# Side-chain replacements in a minibinder against a Campylobacter fetus DUF4214 protein

The target is a DUF4214 domain-containing protein from Campylobacter fetus.

Target sequence: MITKSEVSELFIVLFGRPTEGEGNAYWVNESSANGWGMIETSKAILDLDITKSFLGETLNSNEAFVKHLFKNAVNLTEFTSDAQKAGLKYWVDLLDNGTVSKADLVGHFVNAAKDASNAGANQDLFNNKIALSDYVANTIAKLPLDGLTPDQQNALIQKTVDIINSVTSDSSSVESAKGKVDTLKE

Starting binder: MAERMREYLDAREYPSLEAMFVDFYDRFGGRATLKEIRDLFRDYLGDPEEYRFVLRVWSVKRILYQPKQ

Structure prediction before any mutation:
Amino acid sequence: MITKSEVSELFIVLFGRPTEGEGNAYWVNESSANGWGMIETSKAILDLDITKSFLGETLNSNEAFVKHLFKNAVNLTEFTSDAQKAGLKYWVDLLDNGTVSKADLVGHFVNAAKDASNAGANQDLFNNKIALSDYVANTIAKLPLDGLTPDQQNALIQKTVDIINSVTSDSSSVESAKGKVDTLKE
Amino acid sequence: MAERMREYLDAREYPSLEAMFVDFYDRFGGRATLKEIRDLFRDYLGDPEEYRFVLRVWSVKRILYQPKQ
């Protein structure tokens, strides 16, 4: 069984997006019913054709896939420092060597991003994105999402993506972002 | 609306349940309410496991949704 926040972690790293309330509840309940942890839940998400279509070219190479996770989790798009290059290589090697599947890697990547040994600005940023995503799931779950057209849902999701991307490692950015999420109710 | 949605599904064959739901949602997602779609698929499939899988696809489709084009 995985938690509401763990569902947020998976959707952030895979899609750069929050769950809405019904979707979040689905994965909490499904993981509980099947005894799934993060890896099994990641597999279920990645097995969907719509997930593969969204990921598109990032599935063409292990490096592209790992870069996608770094971009979503901690806004890292350029790997210029030795530390950044080493972090990228570490994960890519695990996939290249066949040590882990992509679903396994997602679980390990999230766990590493949260581990106390990796405390710092990147971890603060990731945790802030999780906090905002949890707020979206709680707030949108209480909005009449039922009855919105697909275009209205797309607009709502695009706004939430923009808001999540505005979050920084500064804790005050989360409170500002929550304020922006509150305007999506209207 | 329920008759139209059912007729749409009855007239087609799909390689998977996921393909069925995605095609259906792209066609009806702006024309039927979320409740109408949910109720239709619950009744149409009959199998609780298949219905739960549709909810899985939908949970992801909803955060990725783009009009077909």

All structures and effects described here come from computation, and none was measured in an experiment.

1. Together, E18K, R62K and L64M are predicted to destabilize the complex severely. E18 hydrogen-bonds to the backbone of target D49 and I50, and lysine gives up those bonds. K62 keeps the salt bridge to target E22 but not E20, while M64 loses target R17. The binder also shifts, so the damage is hard to apportion.

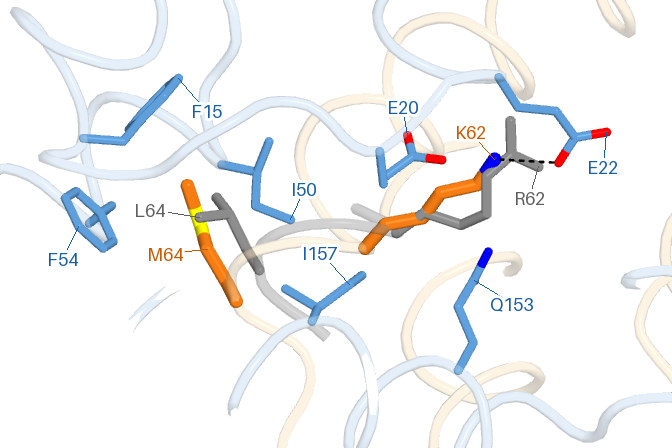
R62K and L64M near target F15, E20, E22 and F54, with old side chains gray, new ones orange and target residues blue. These views use one predicted model apiece and draw its polar contacts as dashes; a bond that most other predictions lack is treated as absent in the text.

2. With R38L, R52K and V60S, computed binding goes far down. The mutant cannot be placed reliably, so only the old contacts offer clues. R38 and R52 form salt bridges with target E22 and E30 respectively, and V60 sits among target F11, F15, L48 and I50, hydrophobic company that probably suits serine poorly.

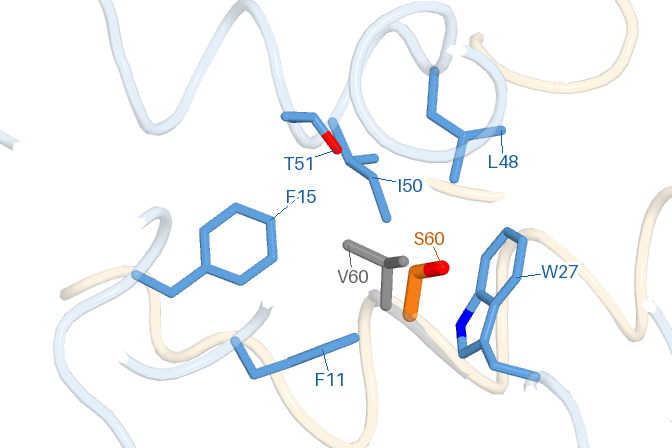
V60S among target F11, F15, L48 and I50.

3. The mutant carrying R52T, V60A and R62Q is predicted to bind much worse. The shorter T52 hardly reaches target Y26 and E30, and A60 only grazes target L48 and I50. Q62 exchanges its salt bridges for a hydrogen bond to target Q153. The binder moves, and the contacts it picks up evidently do not compensate.

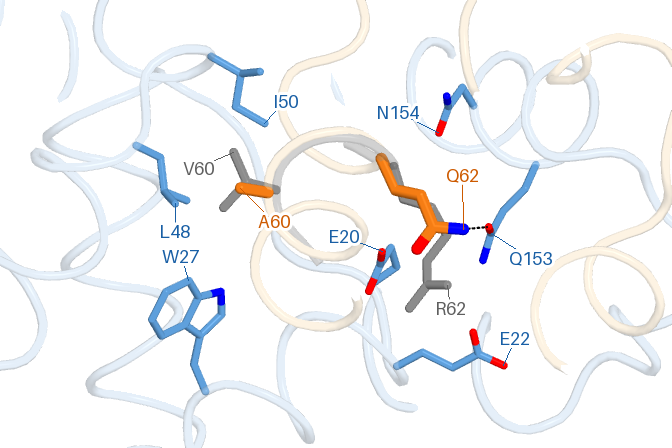
R62Q and V60A with target E20, E22, L48, I50 and Q153.

4. Combining L34E, R56F and L64Q makes the modelled interaction far weaker, with no dependable placement. L34 lies against target D146, where glutamate could be repelled. R56 bonds to target Y26 and E30 in ways phenylalanine cannot, and L64 covers target F15 and F54, an unpromising site for glutamine. Any of these could matter.

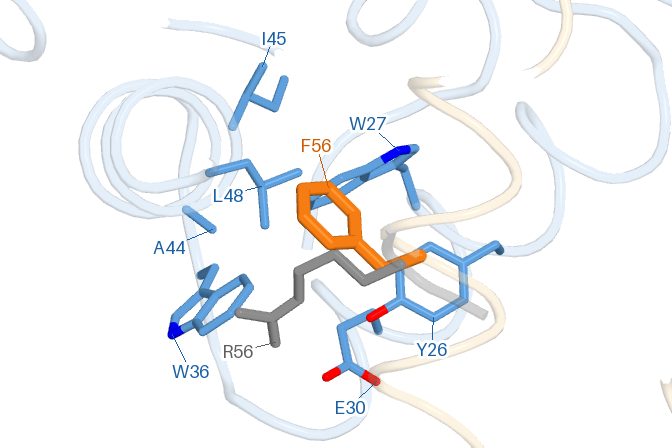
R56F, overlaid on the earlier pose, beside target Y26, W27, E30 and W36.

5. V60D alone is predicted to be very harmful, and the binder no longer settles into a credible position. Aspartate is close to valine in size, so the likely problem is the cost of stripping water from a charge to bury it among target F11, F15, L48 and I50.

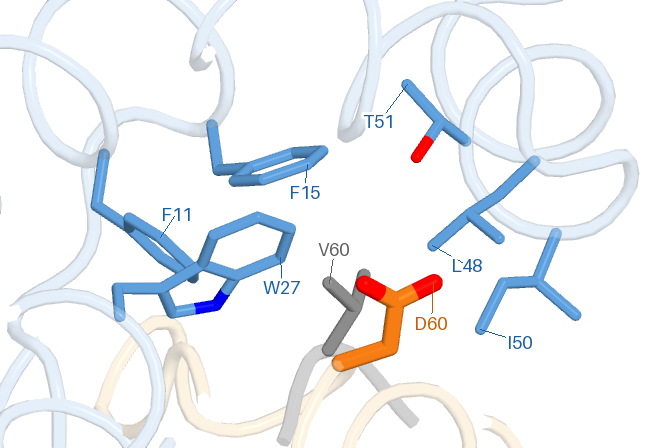
V60D, overlaid on the earlier pose, amid target F11, F15, L48 and I50.

6. R62Y leaves computed binding essentially unchanged, and the starting design remains the incumbent. Tyrosine forfeits the salt bridges to target E20 and E22, but still rests against E20 and extends to target Q153 and I157. Either the charge pairs are worth little or the new packing repays their loss.

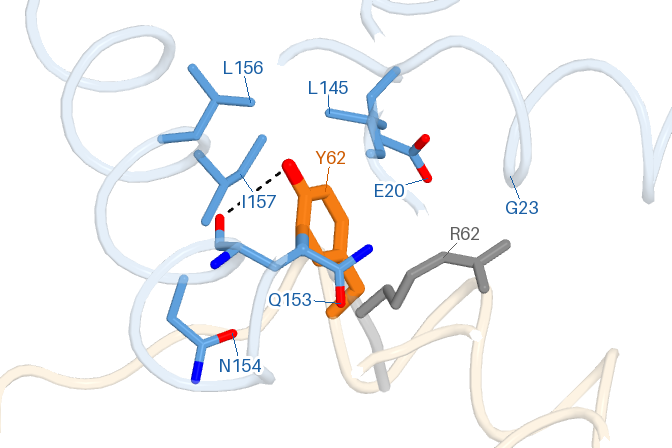
R62Y near target E20, Q153 and I157.

7. For V60F, the prediction is a strongly destabilized complex. The ring retains target F11, F15 and L48 and reaches W27 and I45, but loses I50, while binder R56 parts from target W36. Hydrophobicity is apparently not enough here, and the larger side chain may disturb the fit around it.

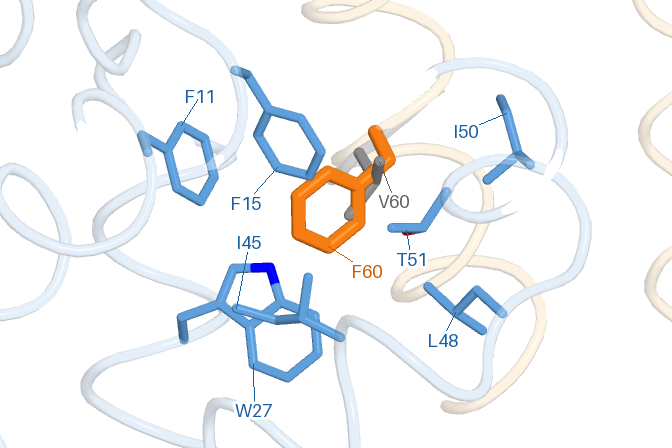
F60 from the V60F replacement among target F11, F15, W27, I45 and L48.

8. R62L is predicted to bind better and becomes the incumbent. Leucine replaces the salt bridges with packing against target E20, Q153, N154 and I157, and binder Y25 gains contact with target P150 and N154. A compact hydrophobic group seems to suit this spot, although tyrosine made similar contacts without benefit, so the explanation is incomplete.

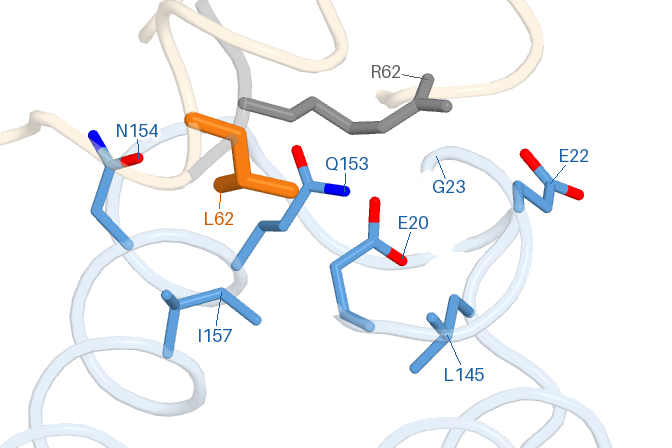
R62L beside target E20, Q153, N154 and I157.

9. P67F is predicted to be harmless but no improvement, and is not kept. Proline, in the binder's terminal loop, only brushes target Q158, whereas phenylalanine lies against target S53 and F54. Binder V60 meanwhile loses touch with target W27. Extra contact from a probably mobile tail seems to buy little.

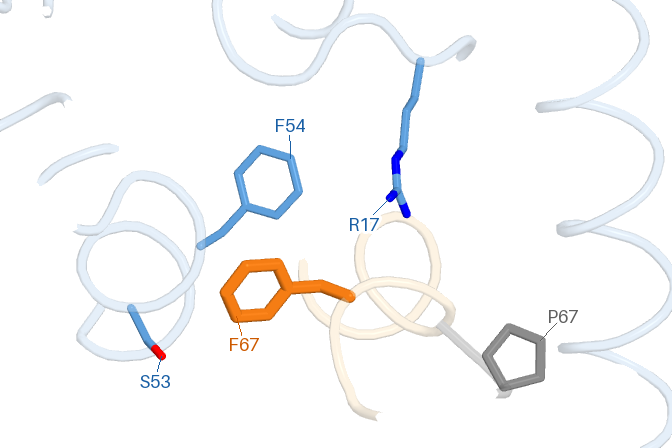
P67F near target S53 and F54, with the old binder overlaid on the new pose.

10. Computed binding drops steeply with W58N, V60D and Q66W, and the mutant's position is uncertain. In the incumbent, W58 hydrogen-bonds to target Q153, and Q66 makes only glancing contact. V60D was already very damaging alone and could account for the result, so little can be said about the other two replacements.

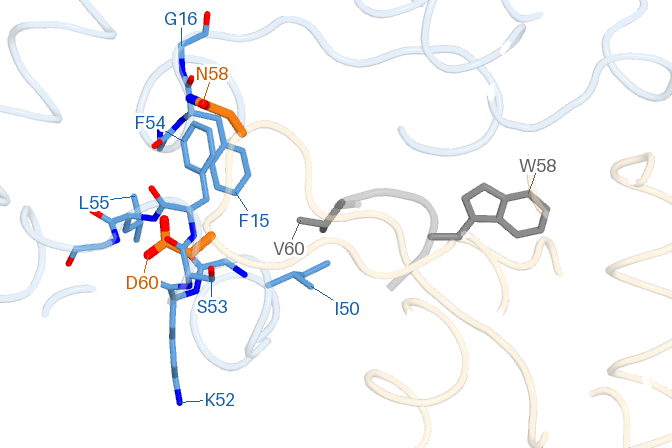
V60D and W58N, overlaid on the earlier pose, with target F15, I50 and F54.

11. R56W makes the modelled interaction much weaker. Arginine lies along target Y26, W27, W36 and L48, hydrogen-bonding to Y26 and pairing with E30. Tryptophan keeps W27 and W36 and even hydrogen-bonds to E30, but loses Y26, L48 and the salt bridge. This aromatic surface with an acid beside it appears to prefer a long, flexible cation.

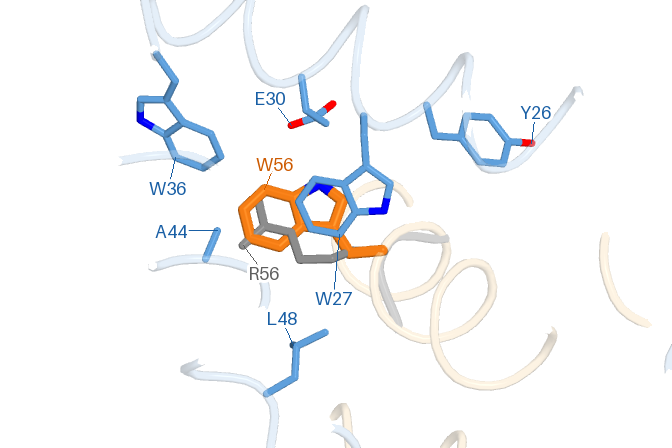
R56W against target Y26, W27, E30 and W36.

12. The combination of E18D, L34M and L64F is predicted to bind worse. The shorter D18 stays near the like charge of target D49 but loses glutamate's hydrogen bonds to the target backbone. M34 keeps its main-chain bonds with less packing, and F64 leaves target F15 and F54 for P150, Q153 and N154. Binder R52 also loses target Y26 and E30, so no single cause stands out.

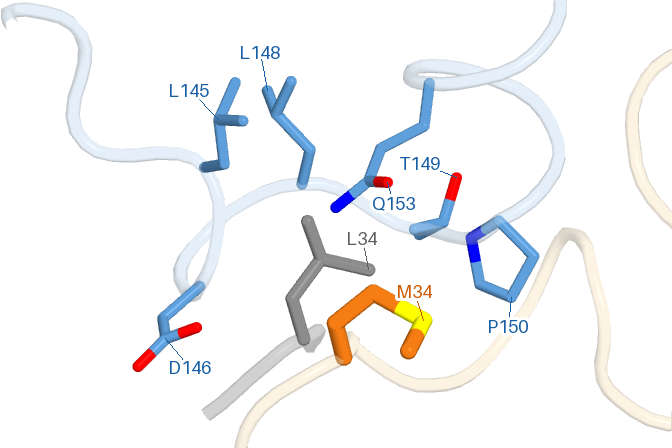
L34M beside target L145, D146, L148 and P150.

13. R56Y is predicted to destabilize the complex greatly. Tyrosine still touches target Y26, W27 and L48, but reaches toward F11 and hydrogen-bonds to T51, abandoning E30 and W36. Like tryptophan, it loses both the salt bridge and the hydrogen bond to Y26, which suggests that aromatic packing cannot substitute for them.

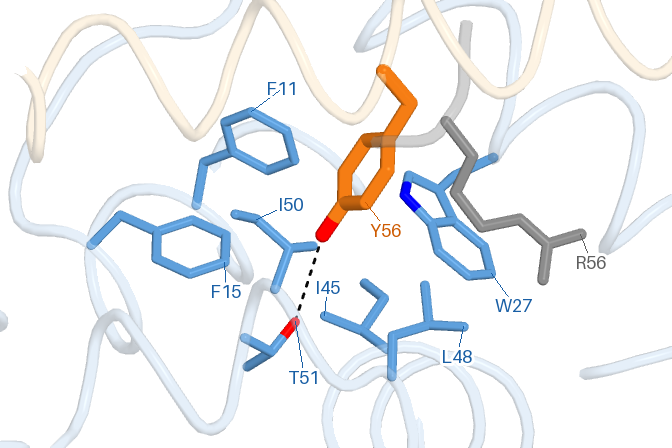
R56Y with target F11, W27, L48 and T51.

14. With G29A, R38K and E49R, computed binding goes up, and all three join R62L in the incumbent. G29 scarcely meets target P150, whereas A29 rests against it and makes backbone hydrogen bonds with target T149 and D151. K38 preserves the salt bridges to target E22 and D146, and binder position 49 has no persistent contact before or after. Alanine offers the most visible explanation, but its effect is not isolated.

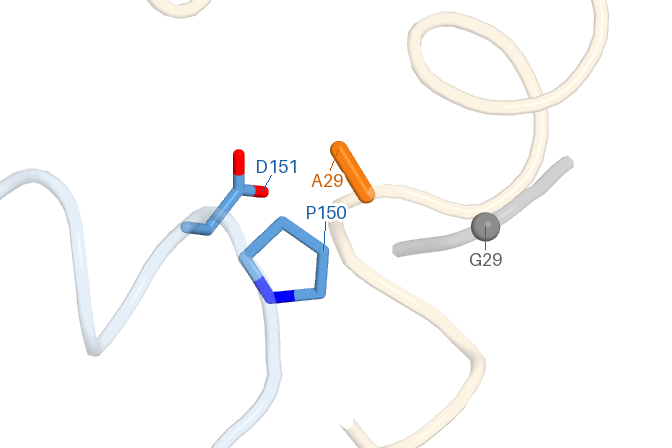
G29A next to target P150 and D151.

15. K35D, R56Q and L64M together are predicted to be highly harmful. D35 pairs with target K142 but loses the backbone bond to target D146. Q56 hydrogen-bonds to target Y26 and E30, yet lacks arginine's charge and its contact with W36. M64 trades target F15, R17 and F54 for I50. The binder shifts, drawing A29 away from target T149 and P150.

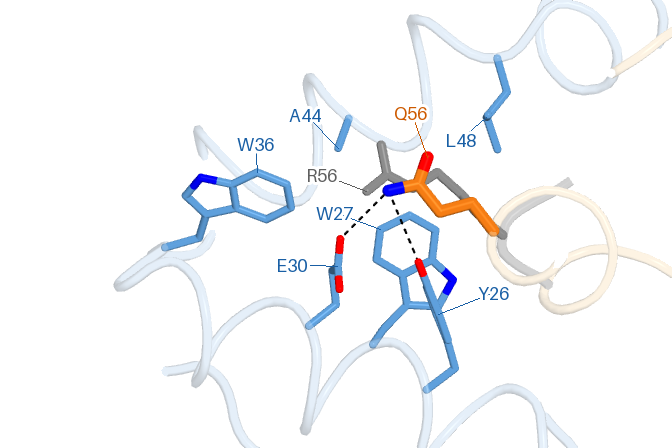
R56Q near target Y26, W27, E30 and W36.

16. The modelled interaction gets far weaker with K35R, R52Y and R56F, and no trustworthy arrangement emerges. K35R conserves the charge beside target D146, but the aromatic replacements remove both arginines that pair with target E30. That loss is a plausible cause, in keeping with the single replacements at position 56.

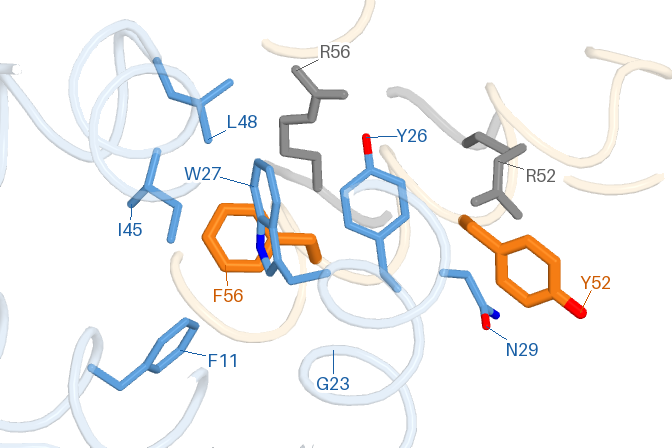
R56F and R52Y, overlaid on the earlier pose, near target Y26, W27 and L48.

The best design is mutant 14, which carries G29A, R38K, E49R and R62L. It has a confidently modelled interface and is predicted to bind far better than the starting design.

Final binder: MAERMREYLDAREYPSLEAMFVDFYDRFAGRATLKEIKDLFRDYLGDPREYRFVLRVWSVKLILYQPKQ

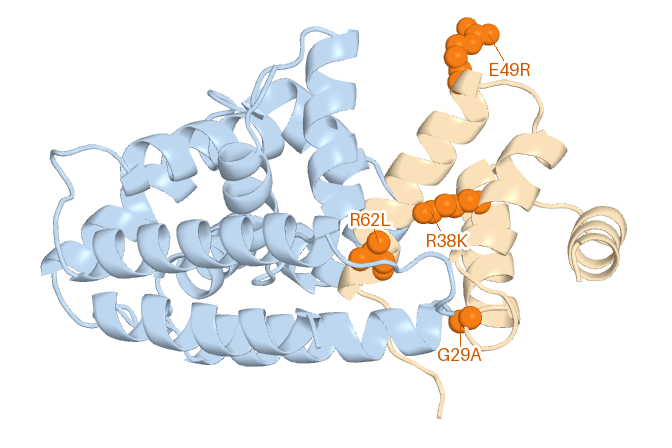
The final complex, with the target pale blue, the binder pale orange and side chains that differ from the start as orange spheres.

The predictions favor a binder whose fourth helix supplies two closely fitted side chains. One is arginine at 56, lying across target Y26, W27 and W36 and pairing with E30. The other is valine at 60, against target F15, L48 and I50. Aromatics at 56, and aspartate or phenylalanine at 60, are each very costly alone. At 62, leucine against target E20 and I157 does better than arginine or tyrosine, despite giving up salt bridges.

The remaining preferences are less certain because they rest on combined replacements. They are alanine at 29 against target P150, a cation at 38 for target E22 and D146, arginine at 52 for target E30, and leucine at 64 over target F15 and F54. E18, which hydrogen-bonds to the target backbone, and L34 and K35, along the target's D146 loop, also seem worth preserving. Overall, the predictions favor modest hydrophobic additions around an intact core, and argue against burying charge at 60 or replacing the arginines that face target E30.